# Mutations at the interface of a minibinder with a Nocardia polyketide cyclase

The target was a polyketide cyclase from Nocardia.

Target sequence: MTEERFEVRREIAAQPTEIFALLCSPEGHVSIDSTGMLQSAAGETITAVGDEFVVQMDRESLNDFPEMGKYDVTVTITDFEKDTHIAWTVSREGQVPPIEHRYGYRVEPSEIGTSVTSYYDWSQIPAKYRDMGVFPILPESALRASLGLLARTVEKK

Starting binder sequence: MRRLTPEEEARARRFLRRFLDFRRRRRPTVRGEVLRDGGELVLELPSGEVYTVDEAMSAVAYQ

Here is the predicted structure of the unmutated complex.
């Protein structure tokens, strides 16, 4: 049982292949970011576990941690099944040990198009990070917001 | 490790205070402190655990 995990689900009126293609695009991640942190991305289309891309972050105008300014985060794919499942973890430059929290999407054909599950899993984080007392670092509602942006982006194309 | 300028140190201290506020909302009964450990600025939790600014930044770098 995975007790340290959020999952949210939404029916989206678009084909599984359309949704999955967006999730394999580094710029696609920027387009559905509800936080305002992601400004741009660099990298090739995702095709396999171990693929990476970089997102350019900016906190300067956000009312959370503006002192972090601008920085890069590397996204590393940890799970990949074409048109079905993509998941990743993230790291900042020089980060050791890895935090090993996971973000992911599962897609499944449905009557109106696709049933999309968005999840965040922090069950595998190292003890040192767990002991910081800040995980989960986002609310379940953040996943719902990103699903709303995903739906807006792909519906009625 | 490179020494921080006064401006860099002030920025790091402001970050760590925001990080403690963020943590307090999740763990309201447990307090931490921003301390200087030798030449380093660190976050110390009541448990005795010590974190660098870089470790704290890494925890919240992506959502």
């Amino acid at each position: 049982m995975t007790e340290e995990r959020f999952e949210v689900r939404r029916e989206i009126a678009a084909q599984p292949t359309e949704i999955f293609a967006l999730l394999c695009s580094p710029e696609g991640h920027v387009s559905i970011d509800s936080t305002g942190m992601l400004q741009s991305a660099a990298g090739e289309t995702i095709t396999a576990v171990g693929d990476e891309f970089v997102v350019q972050m900016d906190r300067e105008s956000l009312n959370d941690f503006p002192e972090m300014g601008k920085y890069d985060v590397t996204v590393t794919i940890t799970d990949f099944e074409k048109d079905t499942h993509i998941a990743w973890t993230v790291s900042r430059e020089g980060q050791v040990p890895p935090i090993e929290h996971r973000y992911g999407y599962r897609v499944e054909p449905s009557e109106i198009g696709t049933s999309v599950t968005s999840y965040y899993d922090w069950s595998q984080i190292p003890a040192k990070y767990r002991d910081m007392g800040v995980f989960p670092i986002l609310p379940e509602s953040a996943l719902r917001a990103s699903l709303g942006l995903l739906a807006r982006t792909v519906e009625k194309k | 490790m490179r020494r921080l300028t006064p401006e860099e140190e002030a920025r790091a201290r402001r970050f760590l205070r925001r990080f403690l506020d963020f943590r307090r909302r999740r763990r309201p009964t447990v307090r931490g402190e921003v301390l200087r450990d030798g030449g380093e600025l660190v976050l110390e939790l009541p448990s005795g655990e010590v974190y660098t600014v870089d470790e704290a930044m890494s925890a919240v770098a992506y959502q």

All structures and changes in binding described here were computed, not measured.

## The C-terminal tail and helix 2 region

Q63G was predicted to leave binding essentially unchanged. The binder's terminal glutamine had packed against target M37 and I137 and hydrogen-bonded to the I137 backbone, whereas glycine only grazed this area. The side chain appeared dispensable, but the starting sequence remained the working design.

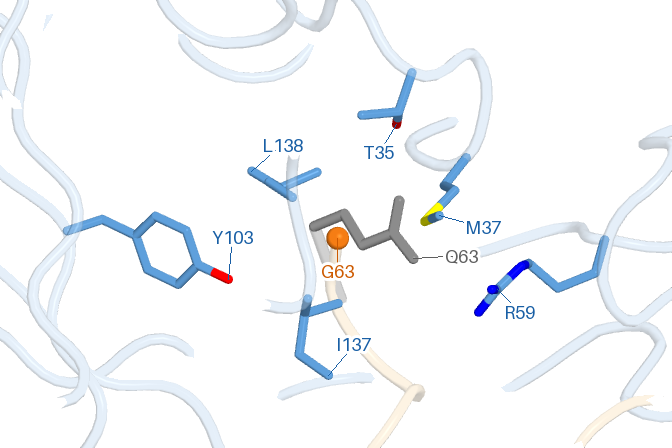
Q63G near target M37, Y103 and I137, with the old side chain in gray, the new residue in orange and target residues in blue. Each close-up shows one of several predicted models, with close polar atoms joined by dashes; the description keeps to bonds found in a majority of the models.

When assessed, R14Y/L45I/A56E/S58N fell far below the working design in predicted binding. It yielded no reliable complex. Binder R14 had formed a salt bridge with target E67, which tyrosine cannot do, and binder S58 had hydrogen-bonded to target R92. No single mutation could be blamed.

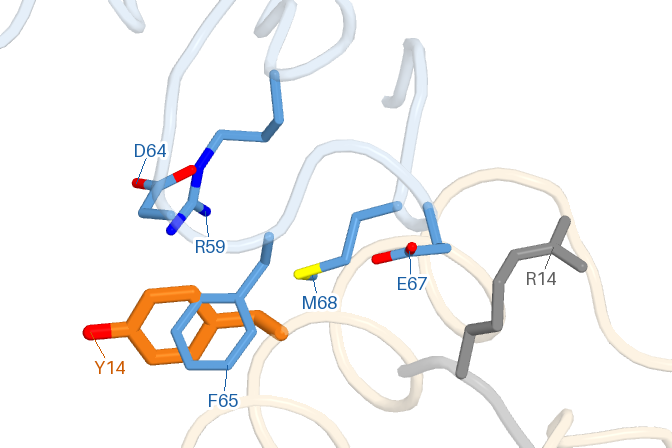
R14Y laid onto the earlier design's pose, near target F65, E67 and M68.

Checked in silico, L45M/D54L/E55G/A56F looked like a major downgrade. Its placement on the target was uncertain. It removed the acids D54 and E55 from binder helix 2, which had paired with target R92 and K128, respectively. Lost charge pairing or a helix loosened by glycine may have contributed.

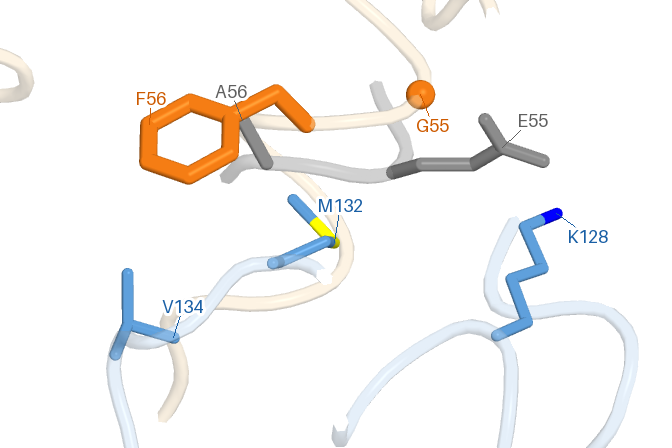
E55G and A56F with target K128, M132 and V134.

M57D left the design a weaker predicted binder. Like the methionine, the aspartate lay against target M68, but it also formed a salt bridge with target R92, while binder D54 lost its bonds to that arginine. The new acid probably displaced an existing partner and made a poorer neighbor for the nonpolar M68.

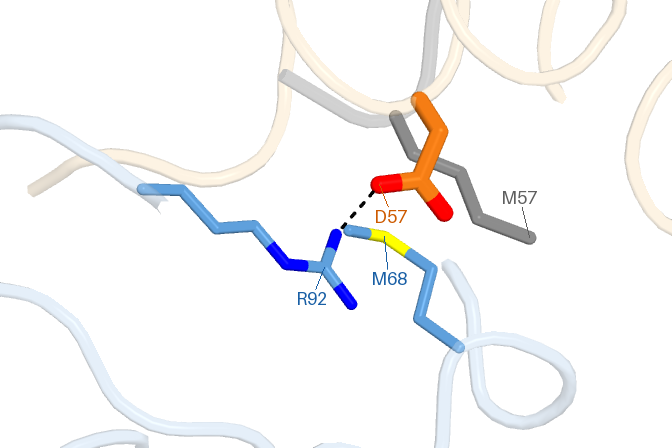
M57D with target M68 and R92.

## Helix 1 and its neighbors

With R23Q, the modelled association with the target improved. In binder helix 1, glutamine kept the arginine's hydrogen bond to the target M132 backbone but gave up packing on target V134, while binder A59 gained contact with target Y129. A neutral donor may have suited this largely nonpolar patch, although the contacts did not clearly explain the gain. This mutant became the working design.

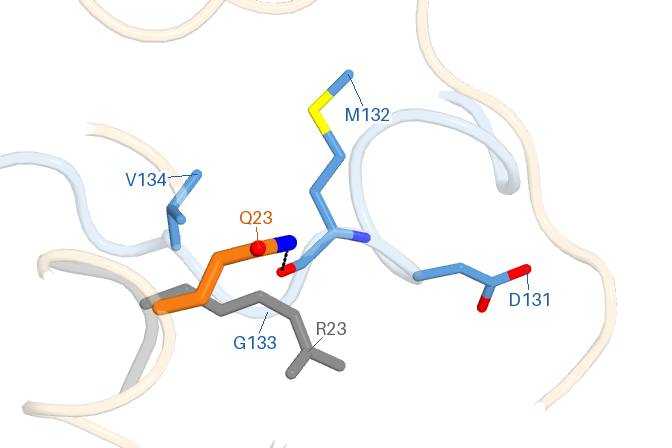
R23Q beside target residues D131 to V134.

For F22L, the predicted change in binding was flat. Leucine rested on target F65 and V134 just as phenylalanine had, suggesting that this hydrophobic contact did not need an aromatic ring. The working design stayed as it was.

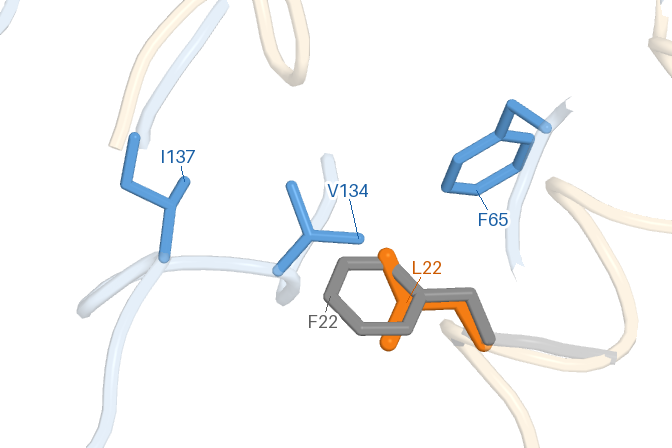
F22L with target F65, V134 and I137.

R11Q/F15Y/E49K/V60A was predicted to weaken binding greatly. No dependable pose emerged. Binder F15 and V60 had both packed on target F65 and M68, so an added hydroxyl and a shortened side chain may have disturbed one shared patch. Any benefit from removing the like-charge pairing of binder E49 with target D131 was hidden.

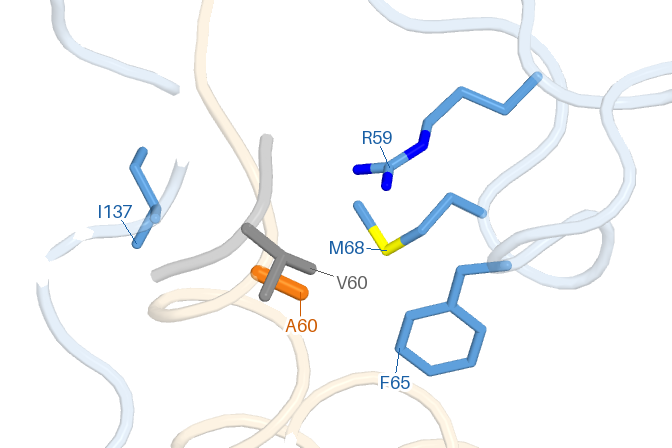
V60A with target R59, F65, M68 and I137.

On assessment, R26Q was expected to perform like the working design. Glutamine, at the end of binder helix 1, still packed on target V134 and hydrogen-bonded to the target P136 backbone, losing only the arginine's bond to the V134 backbone. Positive charge seemed unnecessary here, though the mutation was not retained.

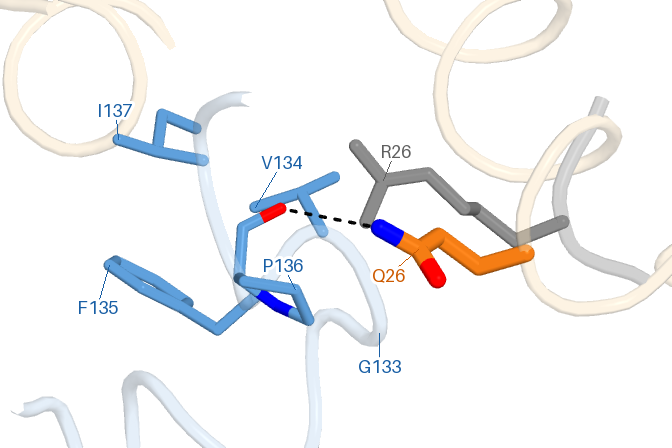
R26Q beside target residues G133 to I137.

In silico, F15N/R18I/Q23R/Q63F appeared to be a severe downgrade. The complex could not be modelled with confidence. The mutant put a polar group where binder F15 had covered target F65 and M68, removed the salt bridge from binder R18 to target E67, reversed R23Q and enlarged the terminal residue. These effects could not be separated.

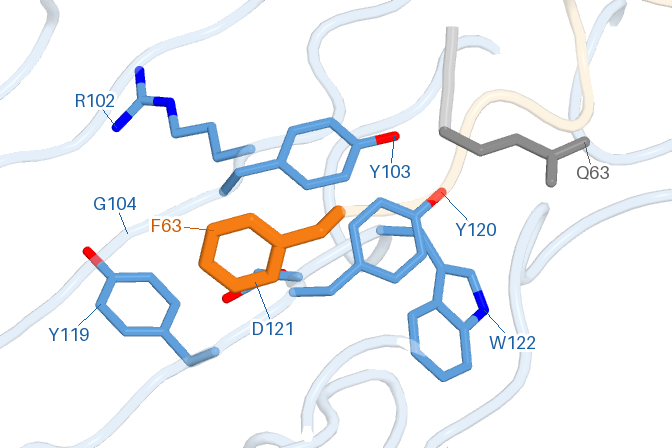
Q63F laid onto the earlier design's pose, near target Y103, Y120 and W122.

## The binder's loops

A61F made the design a weaker binder in the prediction. The tail alanine had packed on target Y71 and R92, and the ring reached further, to target V73, V90, S91 and Q95. However, binder Y51 lost its packing on target K128, and binder A59 lost that on target Y129. The extra bulk may have shifted the binder away from existing contacts.

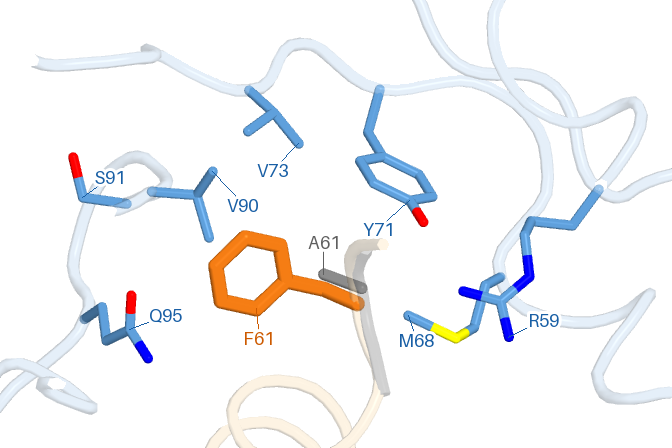
A61F with target Y71, V73, V90, S91 and Q95.

With F22L/R27S/D37S/Y62G, the computed association improved. In the loop after helix 1, binder R27 had made no stable contact, whereas serine packed on target G133 and hydrogen-bonded to its backbone. Binder Q23 also gained packing on G133, and binder R26 on target F135 and P136. Binder position 37 stayed off the interface, and F22L alone had been neutral.

Y62G gave up packing on target L38, V73, V90 and Y103 and a hydrogen bond to target W88, keeping only the backbone bond to Y103. The contacts did not explain why this loss was tolerated. A closer fit around G133 may have contributed to the gain, but no mutation could be credited alone. All four were carried into the working design.

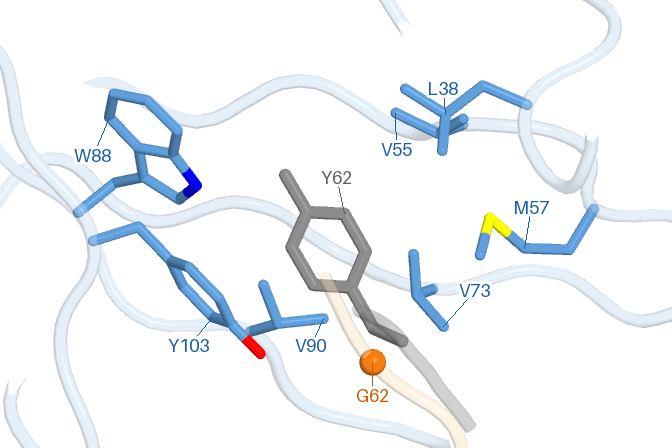
Y62G with target L38, V73, W88, V90 and Y103.

## Contacts around target R92 and K128 to P136

The prediction for S27A/L45Q/E49F/D54E was that binding went down. Binder A27 lost the serine's contacts with target G133, and binder Q45 lost the leucine's packing on target D131. Binder F49 still lay against D131, now without a like charge, and binder E54 kept the salt bridge to target R92. The lost contacts offered a plausible, though untested, explanation.

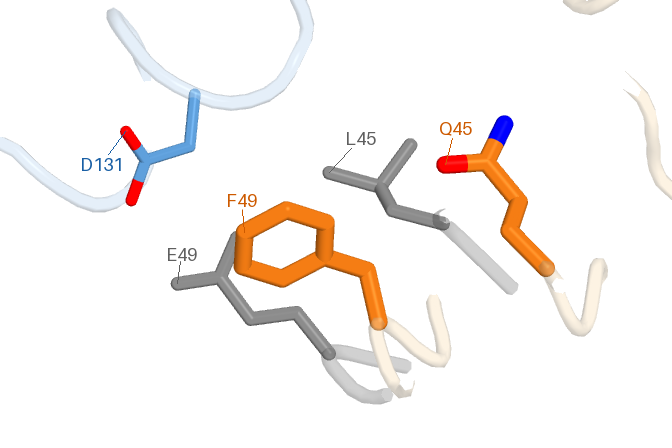
E49F and L45Q with target D131.

R18H/S27I/D54N/A59Q weakened predicted binding sharply. No trustworthy pose was obtained. Binder R18 and D54 had formed salt bridges with target E67 and R92, which mostly neutral histidine and uncharged asparagine would be unlikely to replace. The larger residues at binder positions 27 and 59 might also have crowded target G133 and M132.

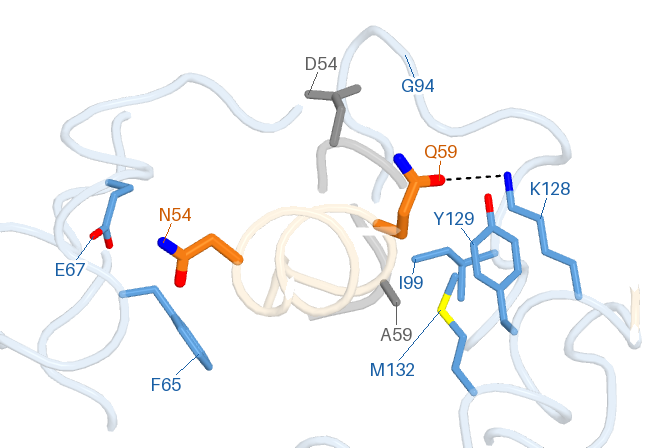
A59Q and D54N with nearby target residues, including K128, Y129 and M132.

Once assessed, S58D underperformed the working design in computed binding. The helix 2 serine had hydrogen-bonded to target R92 and, through its backbone, to target Q95. Aspartate formed a salt bridge with R92 but lost the Q95 bond, and the hydrogen bond from binder S27 to target G133 also disappeared. As with M57D, another acid near R92 seemed to cost contacts elsewhere.

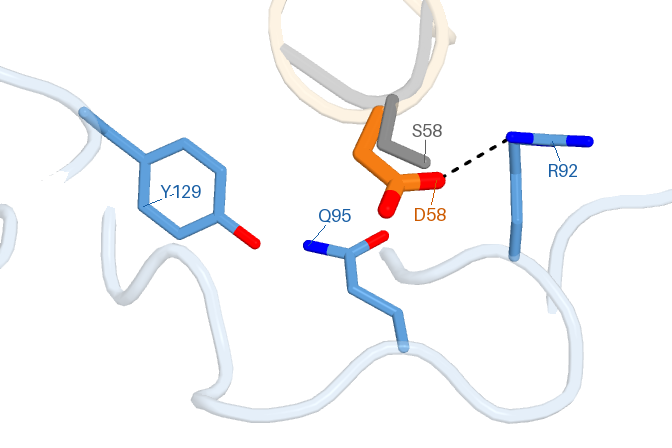
S58D with target R92, Q95 and Y129.

The in silico check of F15Y/L45V/E55R/A56V indicated a large downgrade. Its binding mode was unresolved. E55R put a positive charge where the binder had paired with target K128, and F15Y again added a hydroxyl near target F65 and M68. Either could have been harmful, but neither was tested alone.

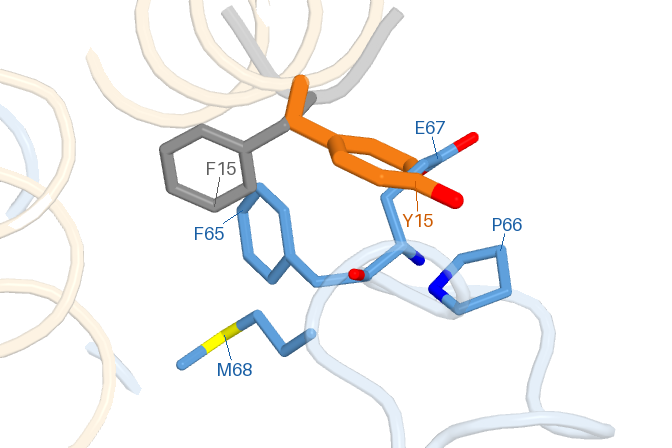
F15Y laid onto the earlier design's pose, beside target residues F65 to M68.

F19L/R26Y/Y51W/S58Q left a much weaker predicted binder. It too lacked a credible pose. Binder F19, R26 and Y51 had together gripped the target stretch from K128 to P136, with R26 and Y51 hydrogen-bonding to its backbone, while binder S58 had contacted target R92 and Q95. Reshaping all four may have spoiled that fit.

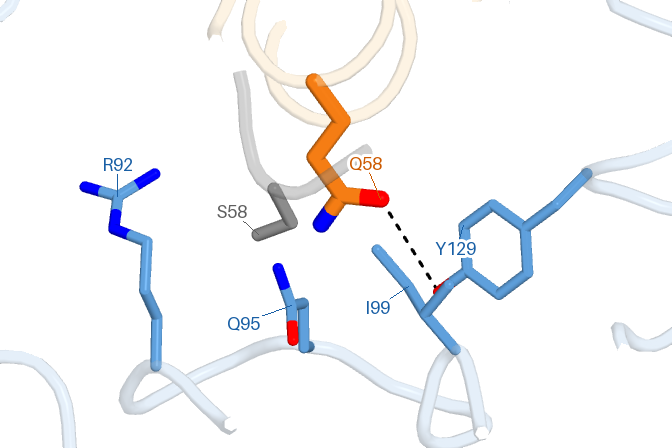
S58Q with target R92, Q95, I99 and Y129.

## Interface requirements

The best design carried F22L/R23Q/R27S/D37S/Y62G. It had a confidently modelled interface and was predicted to bind far better than the starting design.

Final binder sequence: MRRLTPEEEARARRFLRRFLDLQRRRSPTVRGEVLRSGGELVLELPSGEVYTVDEAMSAVAGQ

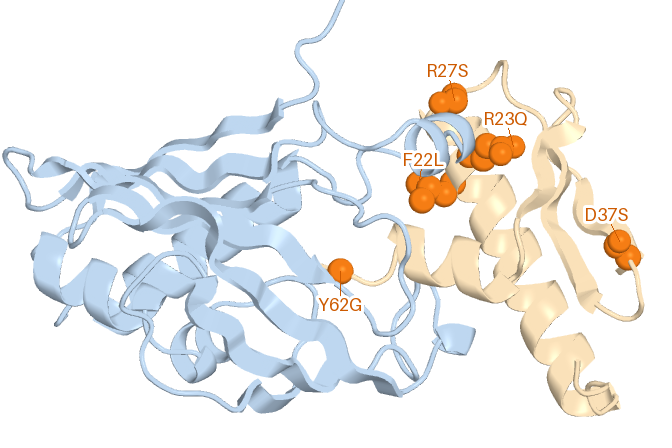
The final complex, with the target in pale blue, the binder in pale orange and side chains that differ from the start as orange spheres.

The predictions favored nonpolar binder residues at positions 15, 19, 22, 57 and 60, covering target F65, M68, M132 and V134, with leucine sufficient at 22. Around this core, they favored binder R14 and R18 opposite target E67, and acids at binder positions 54 and 55 opposite target R92 and K128. Apart from positions 22 and 57, support came only from modelled contacts and combined mutants.

Along the target backbone from K128 to P136, the models favored hydrogen-bond donors on the binder: Q23, arginine or glutamine at 26 and, less certainly, S27 and Y51. The binder's tail bonded to target Y71 and Y103 through its backbone and tolerated glycine at 62 or 63 in the mutants tested. The predictions disfavored a bulky ring at binder position 61 and aspartate at 57 or 58, each of which added new contacts at the expense of existing ones.